Swapping side chains on a minibinder for a probable chorismate pyruvate-lyase

The binder covers a mixed surface on its target, a probable chorismate pyruvate-lyase from Betaproteobacteria. Strands and a loop offer backbone groups and hydrophobic side chains, while a neighboring helical region carries two arginines. The binder is 72 residues long and meets this surface with two helices.

Target sequence: MRTVKLTQLDAWQHMPPTGALRKWITDRGSLTARIDGNFADFNLVRLGQQLVVPLSDERRVLGLRRGELAVVREVVLRSGVTPLVFAHTVVNPRDLAGAWRGLSRLGARPLAEMLFHDPLISRLPIEYRKLRKGHGLLQRGGINTAAWARRSVFLKGGLPLLVTEVFLPSFTL

Starting binder: SIIDKLMRIVNKIYFKLQDSLDKLSDKEKKAEGKETGDDAEMTPKAKKILKILIKIFAGIMKFLAKLKKALQ

Structure prediction before any mutation:
């Protein structure tokens, strides 16, 4: 019967964390540009682009039915060799040929170039979550500790692109 | 496993087709400023074929994902 209350115990929320990470995780600007401006030797490692079964909380956001596949693009933002952010982008494959075709063109370029240069793209309120060890997203990133993440839904023509950014343990300023 | 290997192969093909489709869309934009009869007609045909192939390979991937789940 009723399992709705279980999702609230481990759900994405609008209340940001307190402490040193707060001003980074709540910033509505380009995280990529801010890291580039505050860390030395900024670079991006493209981990891949895959057609996969999305996580359950991602499926609902993207309007995908159970068993439907999503396109996932994953990168790590680094300072030199130090990993700072694991970025996980998910989109409905049907939108990759249309509203979100820019994603296919990025190659190794930051997603932020596409998102913040297009005035037709809007952003829903940022959601936050401290991901616990064993969470599927941490597993995809090879992350063995709890970590704060944020996610944003970007809309173009009402069609969602979901970006989740996991702030890695080495993220210190 | 053999299913994981097949899924990796299908994934590569799927994204190569998407890249080809994207490149053809760039060609269409450039052709709008030129008189190109053969290129203009060939590009819409090639684009349609790529869209069909993309759907086919997405379907294959969906089947493989379902098969992998059934074998666990």
């Amino acid at each position: 019967m009723r399992t709705v209350k279980l999702t609230q115990l481990d759900a994405w929320q609008h209340m940001p964390p307190t402490g040193a990470l707060r001003k980074w995780i709540t910033d509505r600007g380009s995280l990529t540009a801010r890291i580039d401006g505050n860390f030395a030797d900024f670079n991006l490692v493209r981990l891949g682009q895959q057609l996969v079964v999305p996580l359950s909380d991602e499926r609902r956001v993207l309007g995908l039915r159970r068993g439907e596949l999503a396109v996932v693009r994953e990168v790590v933002l680094r300072s030199g060799v130090t990993p700072l952010v694991f970025a996980h982008t998910v989109v409905n494959p049907r939108d990759l040929a249309g509203a979100w075709r820019g994603l296919s063109r990025l190659g190794a370029r930051p997603l932020a170039e596409m998102l913040f240069h297009d005035p037709l793209i809007s952003r829903l309120p940022i959601e936050y979550r401290k991901l616990r060890k064993g969470h599927g997203l941490l597993q995809r990133g090879g992350i063995n500790t709890a970590a704060w993440a944020r996610r944003s839904v970007f809309l173009k023509g009402g069609l969602p692109l979901l970006v989740t950014e996991v702030f890695l343990p080495s993220f210190t300023l | 496993s053999i299913i994981d290997k097949l899924m990796r192969i299908v994934n590569k093909i799927y994204f190569k087709l998407q890249d080809s489709l994207d490149k053809l869309s760039d060609k269409e934009k450039k052709a709008e400023g030129k008189e190109t009869g053969d290129d203009a007609e060939m590009t819409p045909k090639a684009k349609k074929i790529l869209k069909i192939l993309i759907k086919i390979f997405a379907g294959i991937m969906k089947f493989l994902a379902k098969l992998k789940k059934a074998l666990q």

All structures and binding effects here are computed, not measured. Each mutant is compared with the parent sequence, meaning the best design so far.

1. Q: What follows from swapping K to G at position 62, in the binder's second helix? A: Predicted affinity is higher. K62 rests against the target's loop residue L69, which G62 only grazes. Less contact does not explain a gain, although a long, charged side chain may be awkward beside leucine. This mutant becomes the parent sequence.

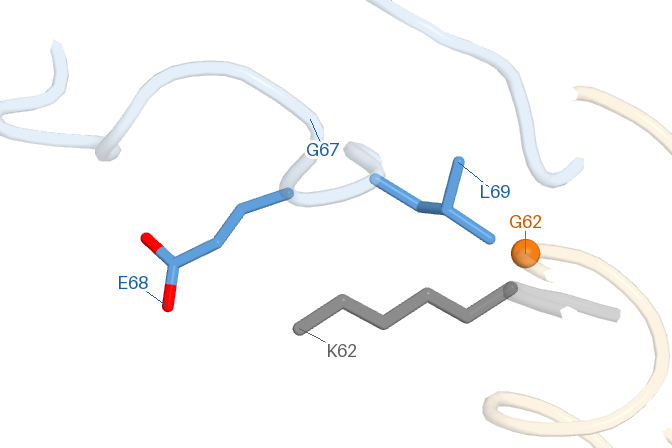
K to G at position 62, with the old side chain gray, the new residue orange, and target residues G67, E68 and L69 blue. These views use one predicted model apiece and draw its polar contacts as dashes; some don't hold up in repeat predictions, and the text doesn't count them.

2. Q: How does N to F at position 11, in the first helix, fare? A: The modelled interaction gets much weaker. N11 hydrogen-bonds to the backbone of target Q49 and L51 and lies against Q50, whereas the mutant cannot be placed reliably. A phenyl ring cannot make those bonds, which is the likely cause. N11 stays.

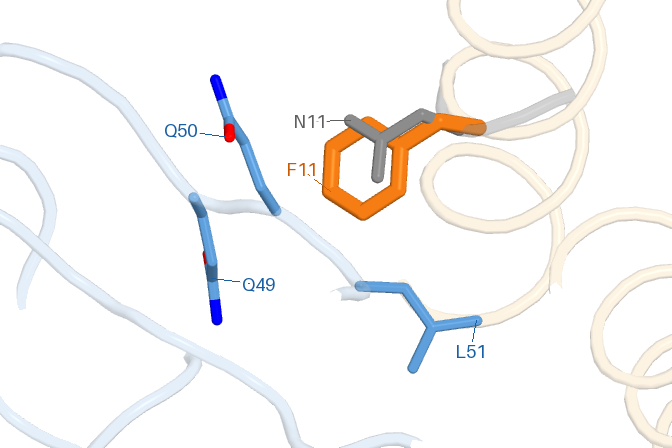
N to F at position 11, overlaid on the parent's pose beside target Q49, Q50 and L51.

3. Q: What happens with D to S at position 22 and K to D at position 29, both in the first helix? A: The pair is expected to enhance affinity. Position 22 gives up salt bridges to target R101 and R105, but serine hydrogen-bonds to the R101 backbone and sits against R105. D29 replaces a positive charge near R101 with a salt bridge. Binder Y14, L21 and S25 also gain contact with target V71, A97 and R101, respectively. Turning repulsion into attraction plausibly helps, but neither swap is tested alone. Both carry forward.

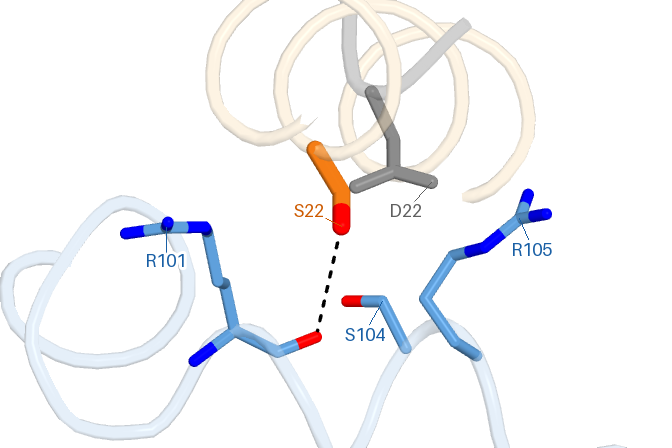
D to S at position 22, with target R101, S104 and R105.

4. Q: What does N to F at position 11 do in this updated parent sequence? A: The predicted effect is strongly negative. N11 still bonds to the backbone of target Q49 and L51, and with phenylalanine no trustworthy binding arrangement emerges. The new contacts along the helix apparently cannot compensate, and the swap is dropped.

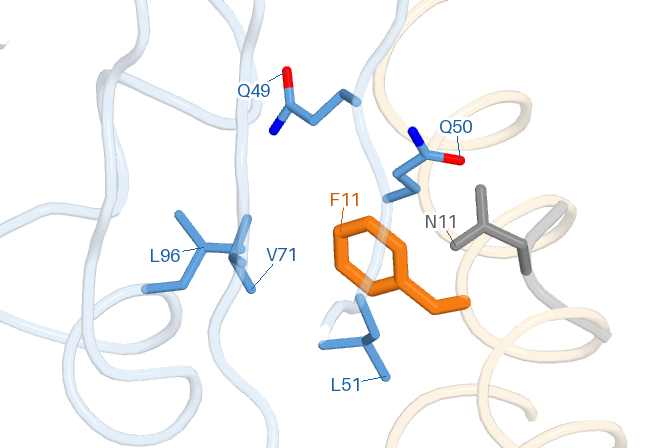
N to F at position 11, among target Q49, Q50, L51, V71 and L96.

5. Q: What comes of Y to L at position 14 with F to E at position 15? A: Predicted affinity is far lower. On the first helix, Y14 covers target L51 and V71, while F15 covers Q49, Q50 and V71. The mutant's placement is uncertain. Removing both rings and bringing a charge to a partly hydrophobic patch probably spoils the fit, though the two effects cannot be separated. Neither swap is kept.

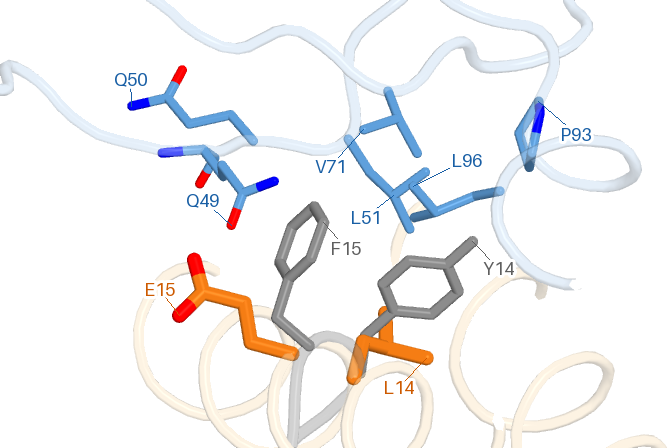
Y to L at position 14 and F to E at position 15, overlaid on the parent's pose near target Q49, Q50, L51 and V71.

6. Q: What is the effect of K to Q at position 23, in the first helix? A: Predicted affinity is about the same. K23 touches target R105 despite their like charges, and Q23 makes no lasting contact. Relief from repulsion may offset the lost packing, or both may matter little. The parent sequence stands.

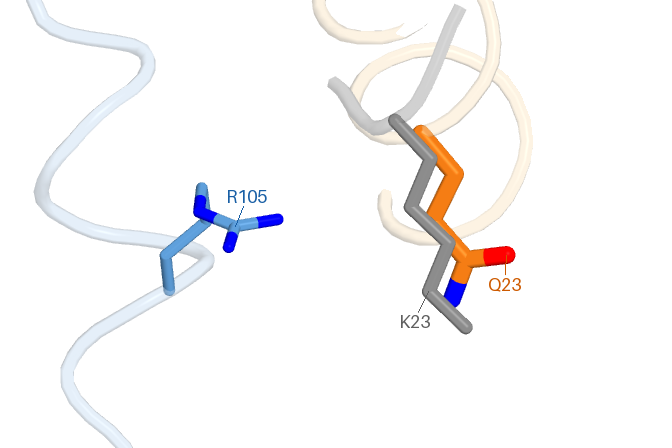
K to Q at position 23, beside target R105.

7. Q: How does Y to Q at position 14 fare? A: It is expected to reduce affinity sharply. Y14 lies over target L51 and V71, and the mutant finds no dependable position on the target. This single swap shows that position 14 matters in itself, presumably because a flexible, polar amide replaces a broad ring poorly against hydrophobic residues. Y14 is retained.

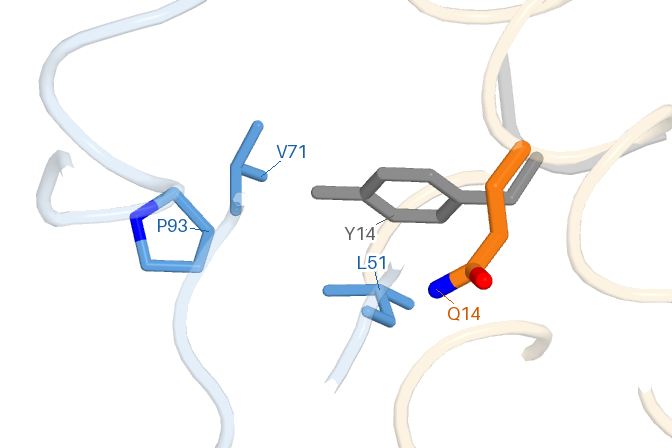
Y to Q at position 14, overlaid on the parent's pose with target L51, V71 and P93.

8. Q: What about Y to K at position 14 with F to L at position 15? A: The modelled interaction becomes far weaker. The parent's two rings cover the target strands around L51 and V71, but the mutant's contacts are too uncertain to read. Leucine preserves hydrophobic character, yet losing Y14 could suffice to explain the result, so L15 cannot be judged separately. Both swaps are discarded.

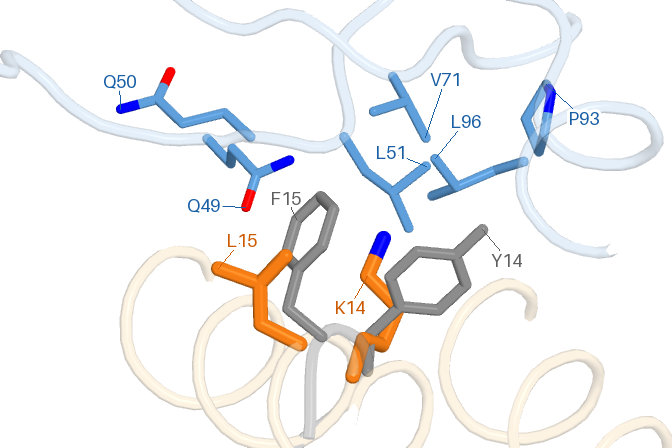
Y to K at position 14 and F to L at position 15, overlaid on the parent's pose near target Q49, Q50, L51 and V71.

9. Q: What does S to N at position 25, in the first helix, do? A: The predicted effect is positive. S25 leans on target R101, whereas N25 hydrogen-bonds to the backbone of A97, perhaps thanks to its longer reach. Elsewhere, binder Q18 gains a hydrogen bond to the target's P93 backbone, F15 meets target L96 and S22 meets target A97, while Y14 loses target V71. The benefit may therefore reflect better seating against the helical region as a whole. N25 joins the parent sequence.

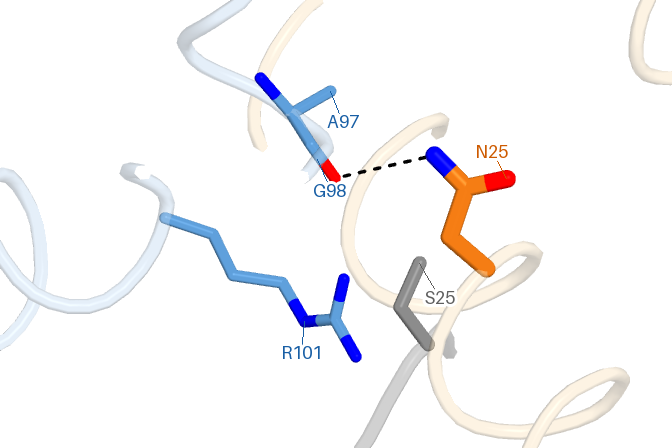
S to N at position 25, with target A97, G98 and R101.

10. Q: What follows from L to Y at position 24, next door on the helix? A: The modelled interaction is essentially unchanged. Neither residue keeps in touch with the target, so the added ring seems to have nothing to engage. L24 remains.

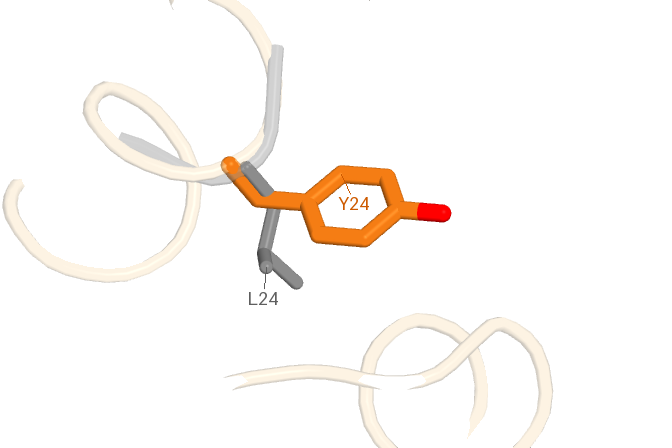
L to Y at position 24, with no target residue near enough to draw.

11. Q: How do F to Y at position 15 and D to W at position 26 fare together? A: Predicted affinity is much lower. F15 nestles against target Q49, Q50, V71 and L96, and D26, further along the helix, forms salt bridges with R101 and R105. No reliable complex is predicted for the mutant. The added hydroxyl may fit badly, and tryptophan cannot form salt bridges, so either swap could be responsible. Neither is adopted.

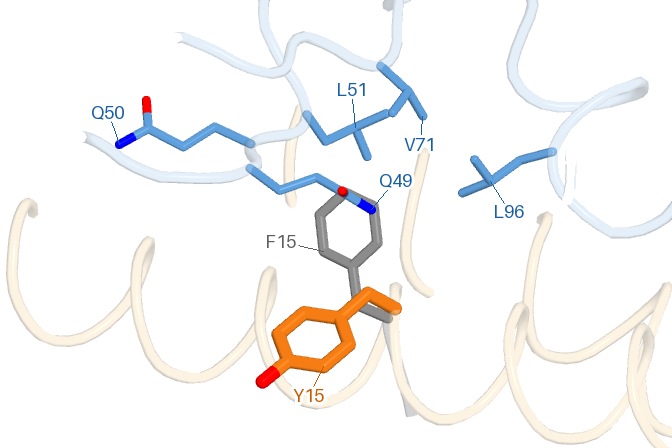
F to Y at position 15, overlaid on the parent's pose with target Q49, Q50, L51, V71 and L96.

12. Q: What happens with Q to F at position 18, in the first helix? A: The swap is expected to reduce affinity greatly. Q18 hydrogen-bonds to the backbone of target P93 and touches L96. F18 presses against P93, L96 and A97 without that bond, and binder F15 and S22 lose their respective contacts with target L96 and A97. Hydrophobic bulk appears to be a poor trade for a well-placed amide. Q18 stays.

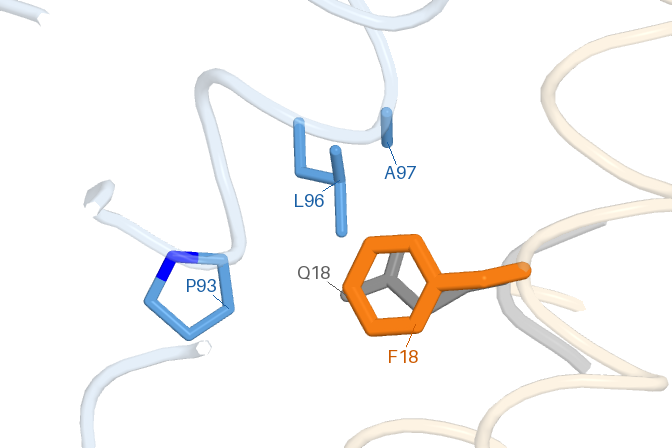
Q to F at position 18, with target P93, L96 and A97.

13. Q: What comes of D to N at position 19 with K to E at position 23? A: The predicted effect is roughly neutral. D19 has no steady partner, and N19 only brushes target S104. Position 23 now just skims target R105 as either lysine or glutamate, which may be why reversing its charge brings no evident benefit. Binder S22 also loses a hydrogen bond to R105 that the current parent makes. The parent sequence is kept.

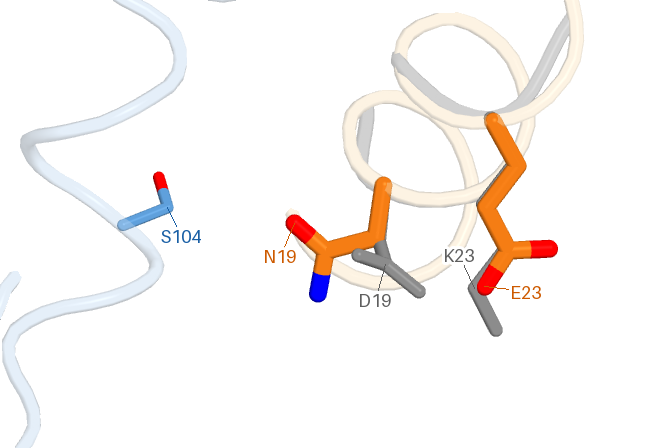
D to N at position 19 and K to E at position 23, with target S104.

14. Q: How does N to F at position 11 fare with N25 in place? A: The modelled interaction again gets far weaker. The parent's N11 holds the backbone of target Q49 and L51, while the mutant has no convincing placement. The same result in different parents suggests a local need for those hydrogen bonds, or too little room for a ring. The swap is rejected.

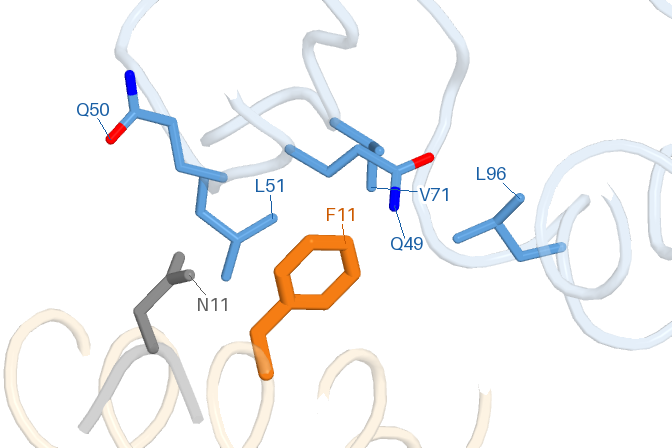
N to F at position 11, near target Q49, Q50, L51, V71 and L96.

15. Q: What is the effect of Q to L at position 18? A: Predicted affinity is far lower. L18 contacts target L96 and A97 but cannot make glutamine's bond to the P93 backbone. Binder F15 loses target L96, and S22 loses both its contact with A97 and its hydrogen bond to R105. Since two hydrophobic residues of different sizes fare alike, the missing amide is a likelier cause than bulk alone. Q18 is retained.

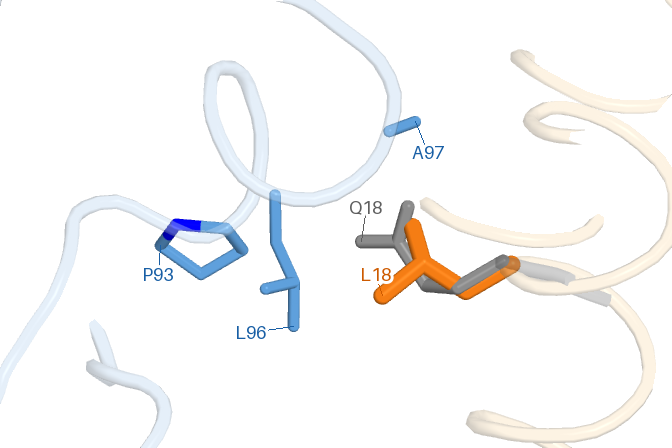
Q to L at position 18, with target P93, L96 and A97.

The best design overall is mutant 9, with a confidently modelled interface and far higher predicted affinity than the starting binder. It carries D to S at position 22, S to N at position 25, K to D at position 29 and K to G at position 62.

Final binder: SIIDKLMRIVNKIYFKLQDSLSKLNDKEDKAEGKETGDDAEMTPKAKKILKILIKIFAGIMGFLAKLKKALQ

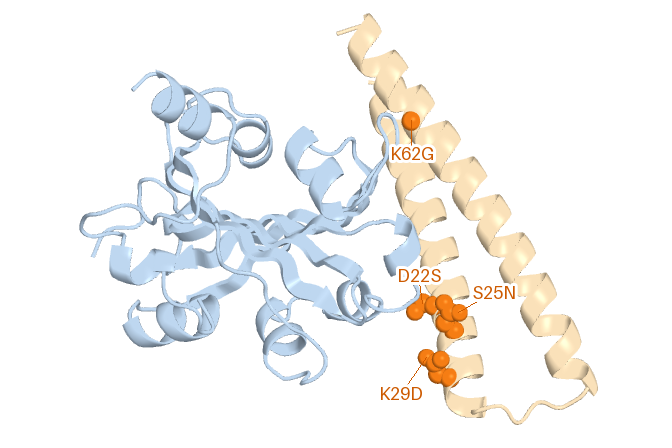
The final complex, with the target pale blue, the binder pale orange and side chains that differ from the start as orange spheres.

The predictions favor a first helix that offers amides to the target's backbone: N11 to Q49 and L51, Q18 to P93, and N25 to A97. They also favor aromatic rings over the strands, with binder Y14 on L51 and F15 on Q49, Q50 and V71, reaching to helical L96. Target R101 and R105 are best matched by acidic D26 and D29 alongside a small, polar S22. Binder L21 against A97 and M61 against L51 and L69 add hydrophobic contact, though neither is varied, and glycine is preferred to lysine at position 62.

The swaps tried at binder positions 19, 23 and 24 make little predicted difference. What the predictions disfavor is replacing the amide at 11 or 18 with a hydrophobic group, or giving up the ring at 14. Changes to F15 and D26 also look risky, although that evidence comes only from paired swaps.